Tuning a minibinder against a DUF2947 family protein

The target is a DUF2947 family protein from Ruminococcus sp., possibly just one domain of it: MEIKDFSYGCRFTDEDFALFSEKQLSKMKLLSKEETSGIWYSYCDNEILPLSYFIKDIIAHKLPVLSNDCGWGDEEAERATKNLLETEMRDYIEGYINVCYDDENALKVSTRLFCDKWSDFCYPSDYLIIDLGDRALLYYEDTIYYLDKIENI

The starting binder is: MSSRRGPGRRLTKEELEEYRGLRHKLVDLLVKKLYREGDFDEEEYEETKREFYELADRLGLDPQLASLKRYVERVEKANAEAEAQ

The two are predicted to dock like this:
């Protein structure tokens, strides 16, 4: 499946959102539904992040916060969030991460590309899991939380 | 793919706050609806859903709602099956 066929593909291929270069697009791949589902359910007990009782309870009371105001749409705030993500993801910066929009739709993305362009991946409407491999970040309501696998909680 | 043009990155802080507020309200109502919590109000849910989709459309964010719309449909289907079947 091509990026243009992805539910959110216009974010990267349409000049009204963002036009990623061929080089940038080559650093992104769609995951299969099976790959995405395997990742998603290692962190979340429901196909819908906002409706996951496990995730909602943890967010309300327990998950450490990386950022509580990502500042989507504000250039200076977005740059601050970029710097925060670069620091947090420094151990993964030469590799790839998985940006999971739901239990069926995810992108494998160069870590550096994600940090540089996070606001093109994470829109205000998104509730998503950013899988680092051994742990994740949770983007929820313009806030980024630290998220661990269900088996480790 | 031909998608509706969105404002993308240019929403004002006030627009973002209004959008997030309605989204939060809708999500809370979806949770109450899914788990059949006792203070769930069906009329409030339908009105909030309508207001949210109208706001998202005005802000050009409708193409960005695929996952949420899918989950709204799943919650409504699950409730309809539990009540009618």
């Amino acid at each position: 499946m091509e990026i243009k066929d992805f539910s959110y593909g216009c974010r990267f291929t349409d000049e009204d959102f963002a036009l990623f270069s061929e080089k940038q697009l080559s650093k992104m791949k769609l995951l299969s539904k099976e790959e995405t589902s395997g990742i998603w359910y290692s962190y979340c007990d429901n196909e819908i992040l906002p409706l996951s009782y496990f995730i909602k309870d943890i967010i309300a009371h327990k998950l450490p916060v990386l950022s509580n105001d990502c500042g989507w749409g504000d250039e200076e705030a977005e740059r601050a969030t970029k710097n925060l993500l670069e620091t947090e993801m420094r151990d993964y910066i030469e590799g790839y991460i998985n940006v999971c929009y739901d239990d069926e739709n995810a992108l494998k993305v160069s870590t550096r590309l994600f940090c540089d362009k996070w606001s093109d991946f994470c829109y205000p409407s998104d509730y998503l899991i950013i899988d680092l491999g051994d742990r994740a970040l949770l983007y929820y309501e313009d806030t980024i939380y630290y998220l661990d696998k269900i088996e480790n909680i | 793919m031909s998608s509706r043009r969105g404002p993308g990155r240019r929403l004002t802080k006030e627009e973002l706050e209004e959008y997030r507020g309605l989204r939060h309200k809708l999500v809370d109502l979806l949770v109450k609806k899914l788990y059949r919590e006792g203070d769930f109000d069906e009329e409030e849910y339908e009105e909030t859903k309508r207001e949210f989709y109208e706001l998202a459309d005005r802000l050009g964010l409708d193409p960005q709602l695929a996952s949420l719309k899918r989950y709204v449909e799943r919650v409504e289907k699950a409730n309809a099956e539990a009540e009618a079947q």

All structures and binding effects here come from computation, and none is a laboratory measurement.

Could V27F+R74Y boost the binder's affinity for the target? No, it is predicted to reduce binding. V27, on the binder's first helix, only grazes target L51 and Y127, while R74, on its third, forms a salt bridge with target E104. The variant cannot be placed reliably, so blame could lie with the lost charge, the added bulk or both.

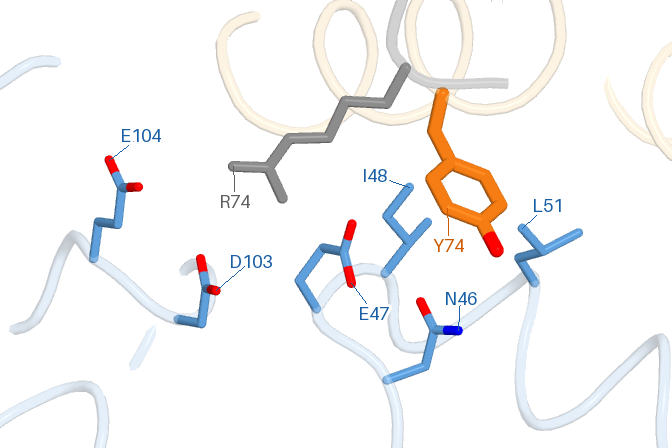
R74Y near target E47, D103 and E104, with the old side chain gray, the new one orange and target residues blue. Only one of the repeated predictions is pictured each time, with dashes for its possible hydrogen bonds; the text counts only contacts that most of the models share.

Does R9A+R10F affect how the binder holds the target? It seems to: predicted binding improves greatly. In the binder's opening loop, position 9 gives up a salt bridge with target D120, while the previously idle position 10 now packs against target F17. Pairing aromatic rings may bury oily surface, but the binder also shifts, and neither replacement is tested alone. This becomes the current lead.

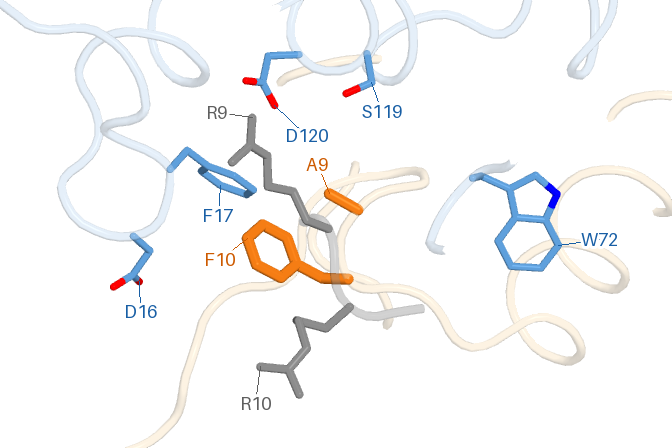
R9A+R10F near target F17, W72 and D120.

Would F10N+R23Y be a step backward? Yes, modelled binding worsens. The small, polar asparagine loses the loop's packing against target F17. On the first helix, position 23 trades a salt bridge with target D126 for packing against S125 and Y127 and a hydrogen bond to the S125 backbone. The binder moves, and its new contacts apparently fail to cover the losses.

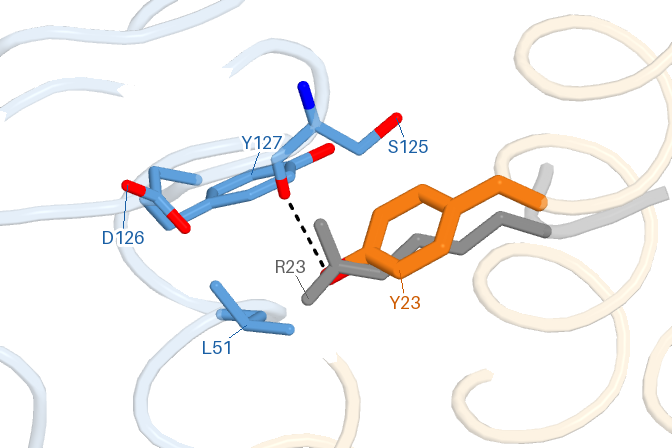
R23Y beside target S125, D126 and Y127.

Could T12F+Q64W strengthen binding? No, a steep drop is predicted. The binder's loop residue T12 has no lasting partner, and Q64, on the third helix, rests against target P124. Tryptophan may be too large there, though no dependable complex emerges to confirm it.

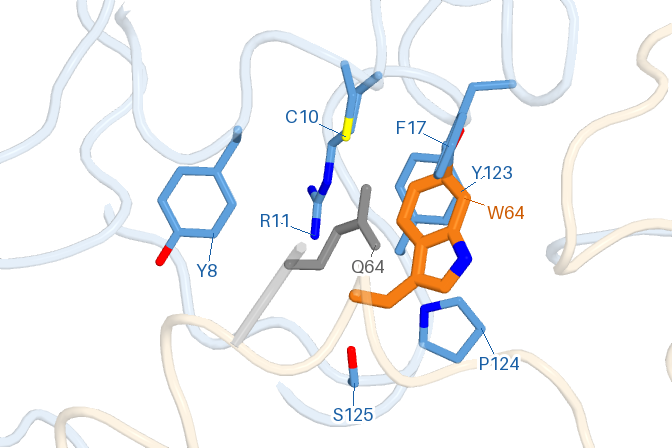
Q64W among target Y8, Y123, P124 and S125.

Does R5Q+L16I make a difference? It seems to: computed binding weakens sharply. Loop position 5 goes from brushing target F17 to brushing D16, while position 16, on the first helix, sits more snugly against target W72. These contacts do not explain the drop, although removing positive charge near an acidic loop might matter.

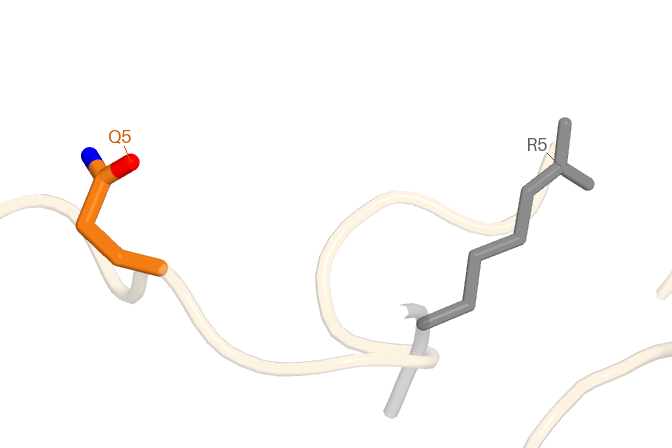
R5Q, with the old binder laid onto the new pose and no target residue close enough to draw.

Would G6K+V31A set the binder back? No, it is a predicted step forward. Where glycine only skimmed target F17, the loop's new lysine packs against it and forms salt bridges with target D14 and D16. On the first helix, the smaller A31 nestles against target L49 and Y53, where valine made only glancing contacts. Both charge pairing and closer fit may help. The current lead now adds these replacements to R9A+R10F.

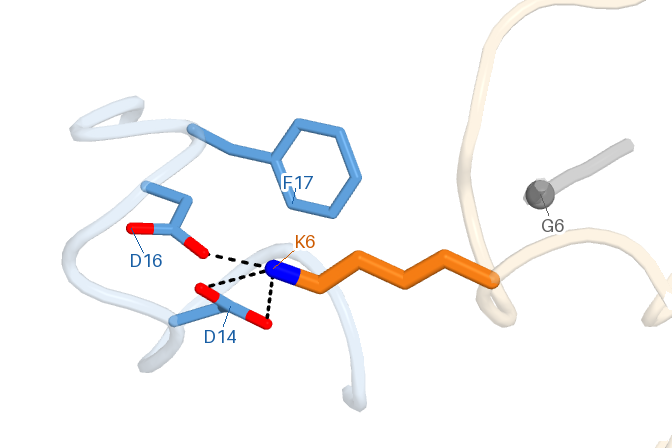
G6K beside target D14, D16 and F17, with the old binder laid onto the new pose.

Could G8S+L61E tighten the interaction? No, it is expected to loosen it considerably. Both binder loop positions lose their partners: G8 had a backbone hydrogen bond to target R11, and L61 lay against target P124. The binder shifts and K6 loses its salt bridges. Glycine may permit a backbone shape that serine disfavors, and glutamate is a poor substitute for a greasy contact.

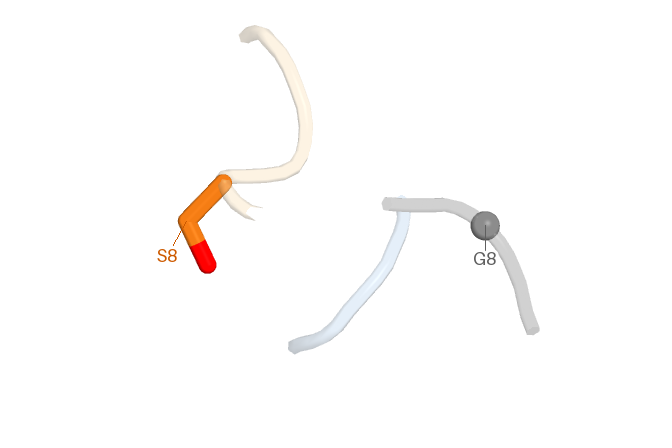
G8S, with the old binder overlaid on the new pose and no target residue within drawing range.

Does R58H+Y71H change binding? It doesn't appear to: the prediction stays about level. Position 58, on the binder's second helix, has no stable contact either way. On the third helix, H71 keeps tyrosine's packing against target L49 and P50, and swaps packing on I48 for a hydrogen bond to its backbone. The pair is not carried forward.

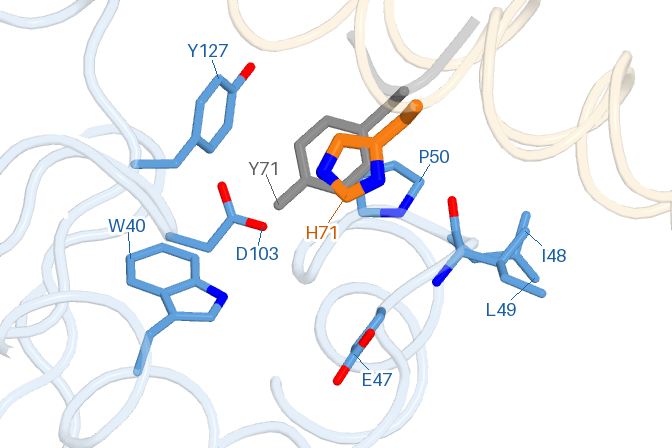
Y71H beside target I48, L49 and P50.

Would R23V+L30K be a step backward? Yes, modelled binding worsens severely, with no trustworthy placement. On the binder's first helix, R23 forms a salt bridge with target D126 and a hydrogen bond with Y127, and valine's side chain can make neither. L30K may add to the trouble by putting charge beside the hydrophobic target L49, which leucine lightly touched.

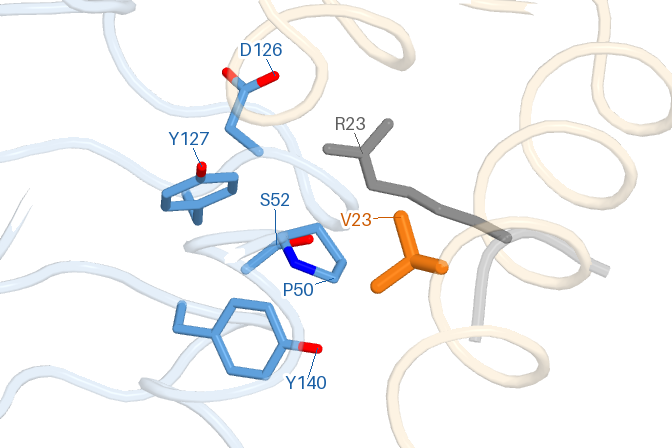
R23V near target D126, Y127 and Y140.

Could P63E+Y71M raise affinity? No, predicted affinity falls a long way. On the third helix, position 63 keeps target Y8 but loses S7, and position 71 keeps target L49 and P50 but loses I48. The binder's K6 salt bridges vanish too. The rigid rings may have steadied the fit better than their flexible replacements.

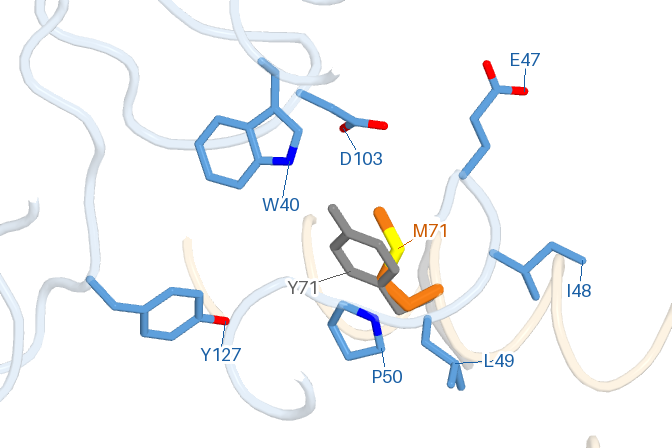
Y71M beside target I48, L49 and P50.

Does S67R+L68I alter the binder's grip? It seems to: computed binding is much weaker. On the third helix, position 67 exchanges a hydrogen bond to target D102 for one to Y127 and packs against both, while position 68 loses a faint touch on target P50. That hardly explains the drop, though binder L16 and L61 also lose their packing.

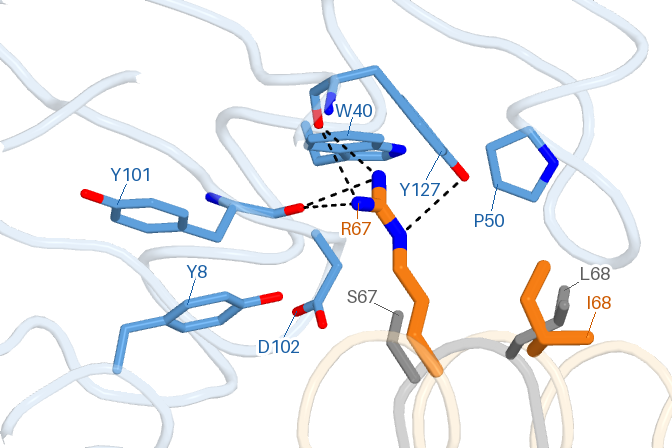
S67R+L68I near target P50, D102 and Y127.

Would L34K+R74Y cost the binder ground? Yes, a great deal in the prediction, which finds no reliable complex. L34, on the first helix, covers target I48 and L49, an oily patch unlikely to welcome lysine. Binder R74 pairs with target D103 and E104. Both trials containing R74Y fare badly, suggesting that its charge matters, though neither isolates it.

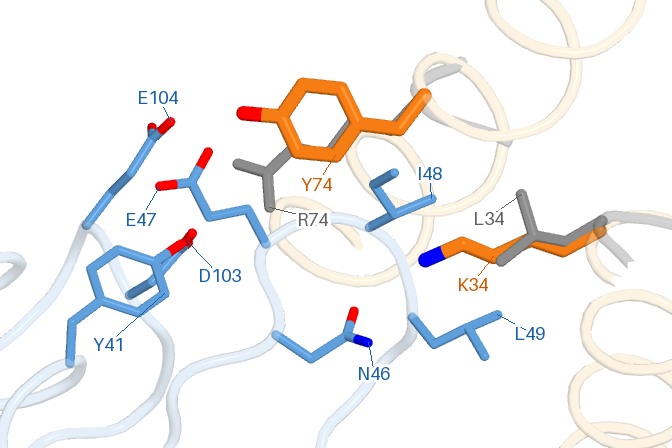
L34K+R74Y near target I48, L49, D103 and E104, with the variant laid onto the earlier pose.

Could F10L+L34M improve binding? No, a large loss is predicted. In the current lead, the loop's F10 leans on target Y123, and L34 on target I48 and L49. Both replacements remain hydrophobic, yet the variant has no convincing placement, hinting that shape matters at one or both sites.

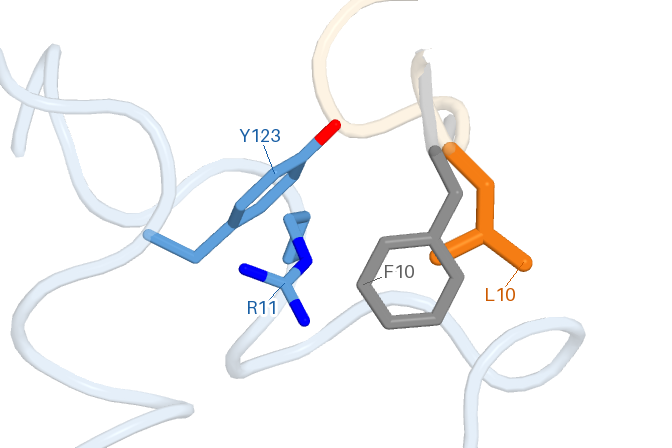
F10L near target R11 and Y123, with the variant laid onto the earlier pose.

Does A9F+R20Q affect the interaction? It seems to: modelled binding weakens greatly. Loop position 9 loses its light contact with target F17 and Y123. On the first helix, position 20 leaves target E141 for a hydrogen bond to the P124 backbone. The binder shifts and its G8 and L11 lose their backbone hydrogen bonds, which may be the greater cost.

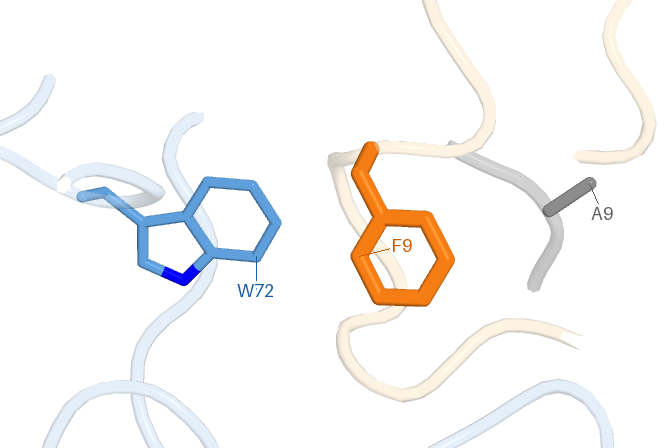
A9F near target W72, with the old binder laid onto the new pose.

Would Q64E+R70S be a setback? Yes, a major one is predicted. On the third helix, R70 forms salt bridges with target D102, D103 and E104, all of which serine gives up. Position 64, only loosely engaged before, now packs against target Y123 but brings negative charge close to D126. Both changes seem ill suited to this acidic surface.

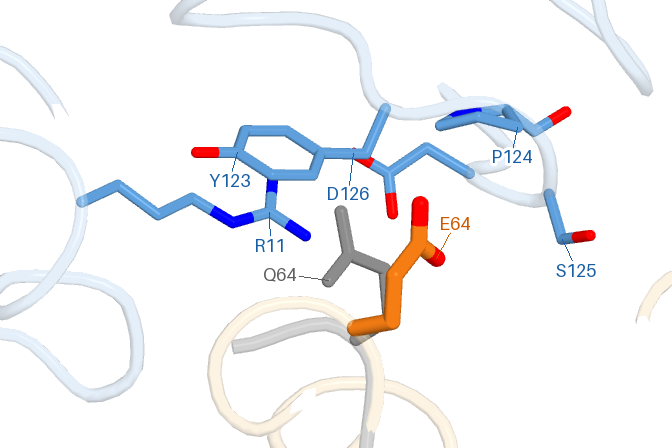
Q64E near target Y123 and D126, with the old binder laid onto the new pose.

Could D28P+L68M boost affinity? No, it is expected to reduce it. Binder D28 loses its salt bridge with target K56, and proline may distort the first helix, where nearby H24 and V27 also lose contacts. On the third helix, methionine fails to keep leucine's slight contact with target P50.

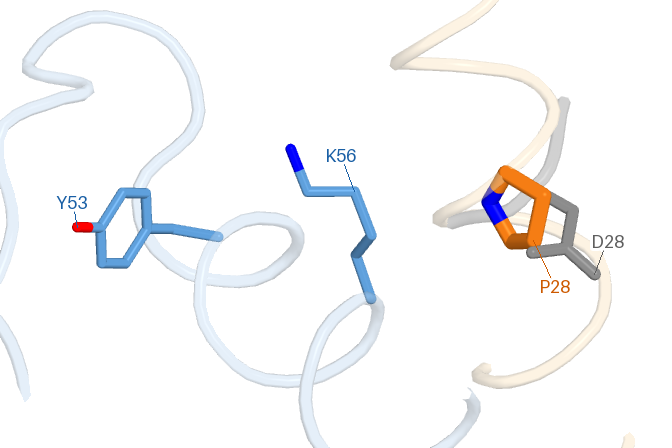
D28P beside target Y53 and K56.

Does G8L+L16D matter for binding? It seems to: predicted binding is far weaker, and the binder's position becomes uncertain. The loop's G8 had bonded through its backbone to target R11, and the first helix's L16 had packed against target W72. Leucine may constrain the loop, while charged aspartate is an unlikely partner for a tryptophan face.

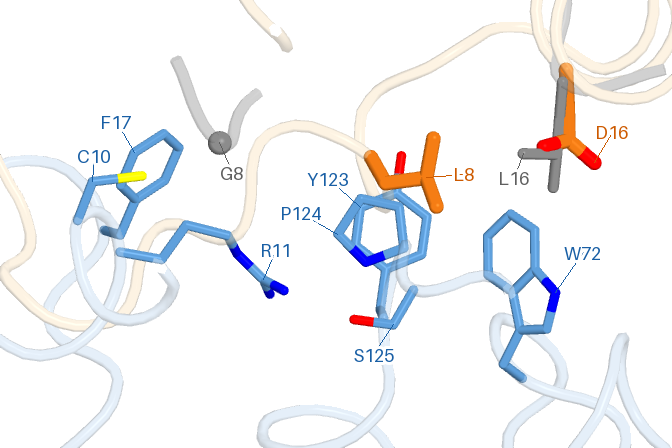
G8L+L16D near target R11, W72 and P124, with the variant laid onto the earlier pose.

Would S67Y+Y71H be a step backward? No, it is a step forward in predicted binding. On the third helix, serine offered a hydrogen bond to target D102, whereas Y67 packs among target W40, P50, D102, D103 and Y127 and bonds to the L51 backbone. Binder H71 still packs against target L49 and P50 and adds hydrogen bonds to the E47 and I48 backbones. Since Y71H changed little alongside R58H, Y67 is the likelier contributor, though it is never tested alone. Both replacements are kept.

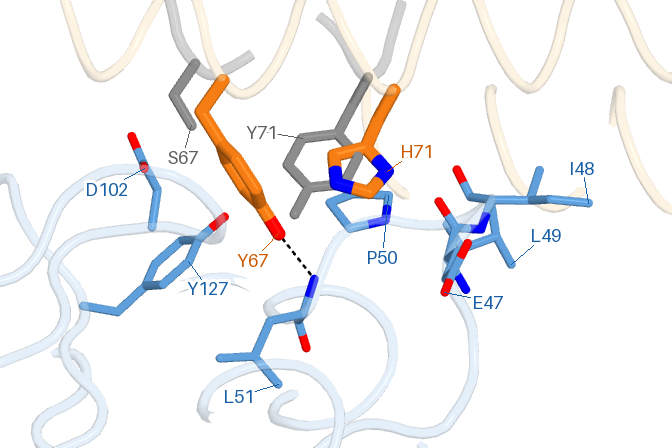
S67Y+Y71H among target E47, I48, P50, L51, D102 and Y127.

The best design overall carries G6K+R9A+R10F+V31A+S67Y+Y71H and is predicted to bind far better than the start, with a confidently modelled interface: MSSRRKPGAFLTKEELEEYRGLRHKLVDLLAKKLYREGDFDEEEYEETKREFYELADRLGLDPQLAYLKRHVERVEKANAEAEAQ

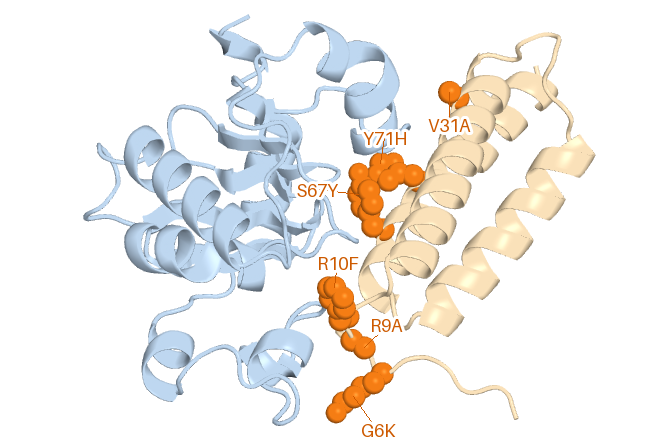
The whole final complex, with the target pale blue, the binder pale orange and side chains that differ from the start as orange spheres.

What does this target want from a binder? The predictions favor positive side chains facing its acidic loops: binder K6 by target D14 and D16, R23 by D126 or E141, and R70 and R74 along target D102 to E104. Binder D28 supplies the opposite charge for target K56, and binder H24 hydrogen bonds to target Y140 and E141.

They also favor close packing around the target's I48 to Y53 stretch, using a small side chain at binder position 31, leucine at 34, tyrosine at 67 and a ring, histidine or tyrosine, at 71. In the binder's opening loop, they prefer glycine at 8 and phenylalanine at 10, which finds an aromatic partner, target W72 in the final complex.

Because the replacements come in pairs, the warnings are inferences. The predictions argue against removing the binder's arginines at 23, 70 and 74, charging its hydrophobic positions 16, 34 and 61, placing bulk or acid at 64, and putting proline inside the first helix.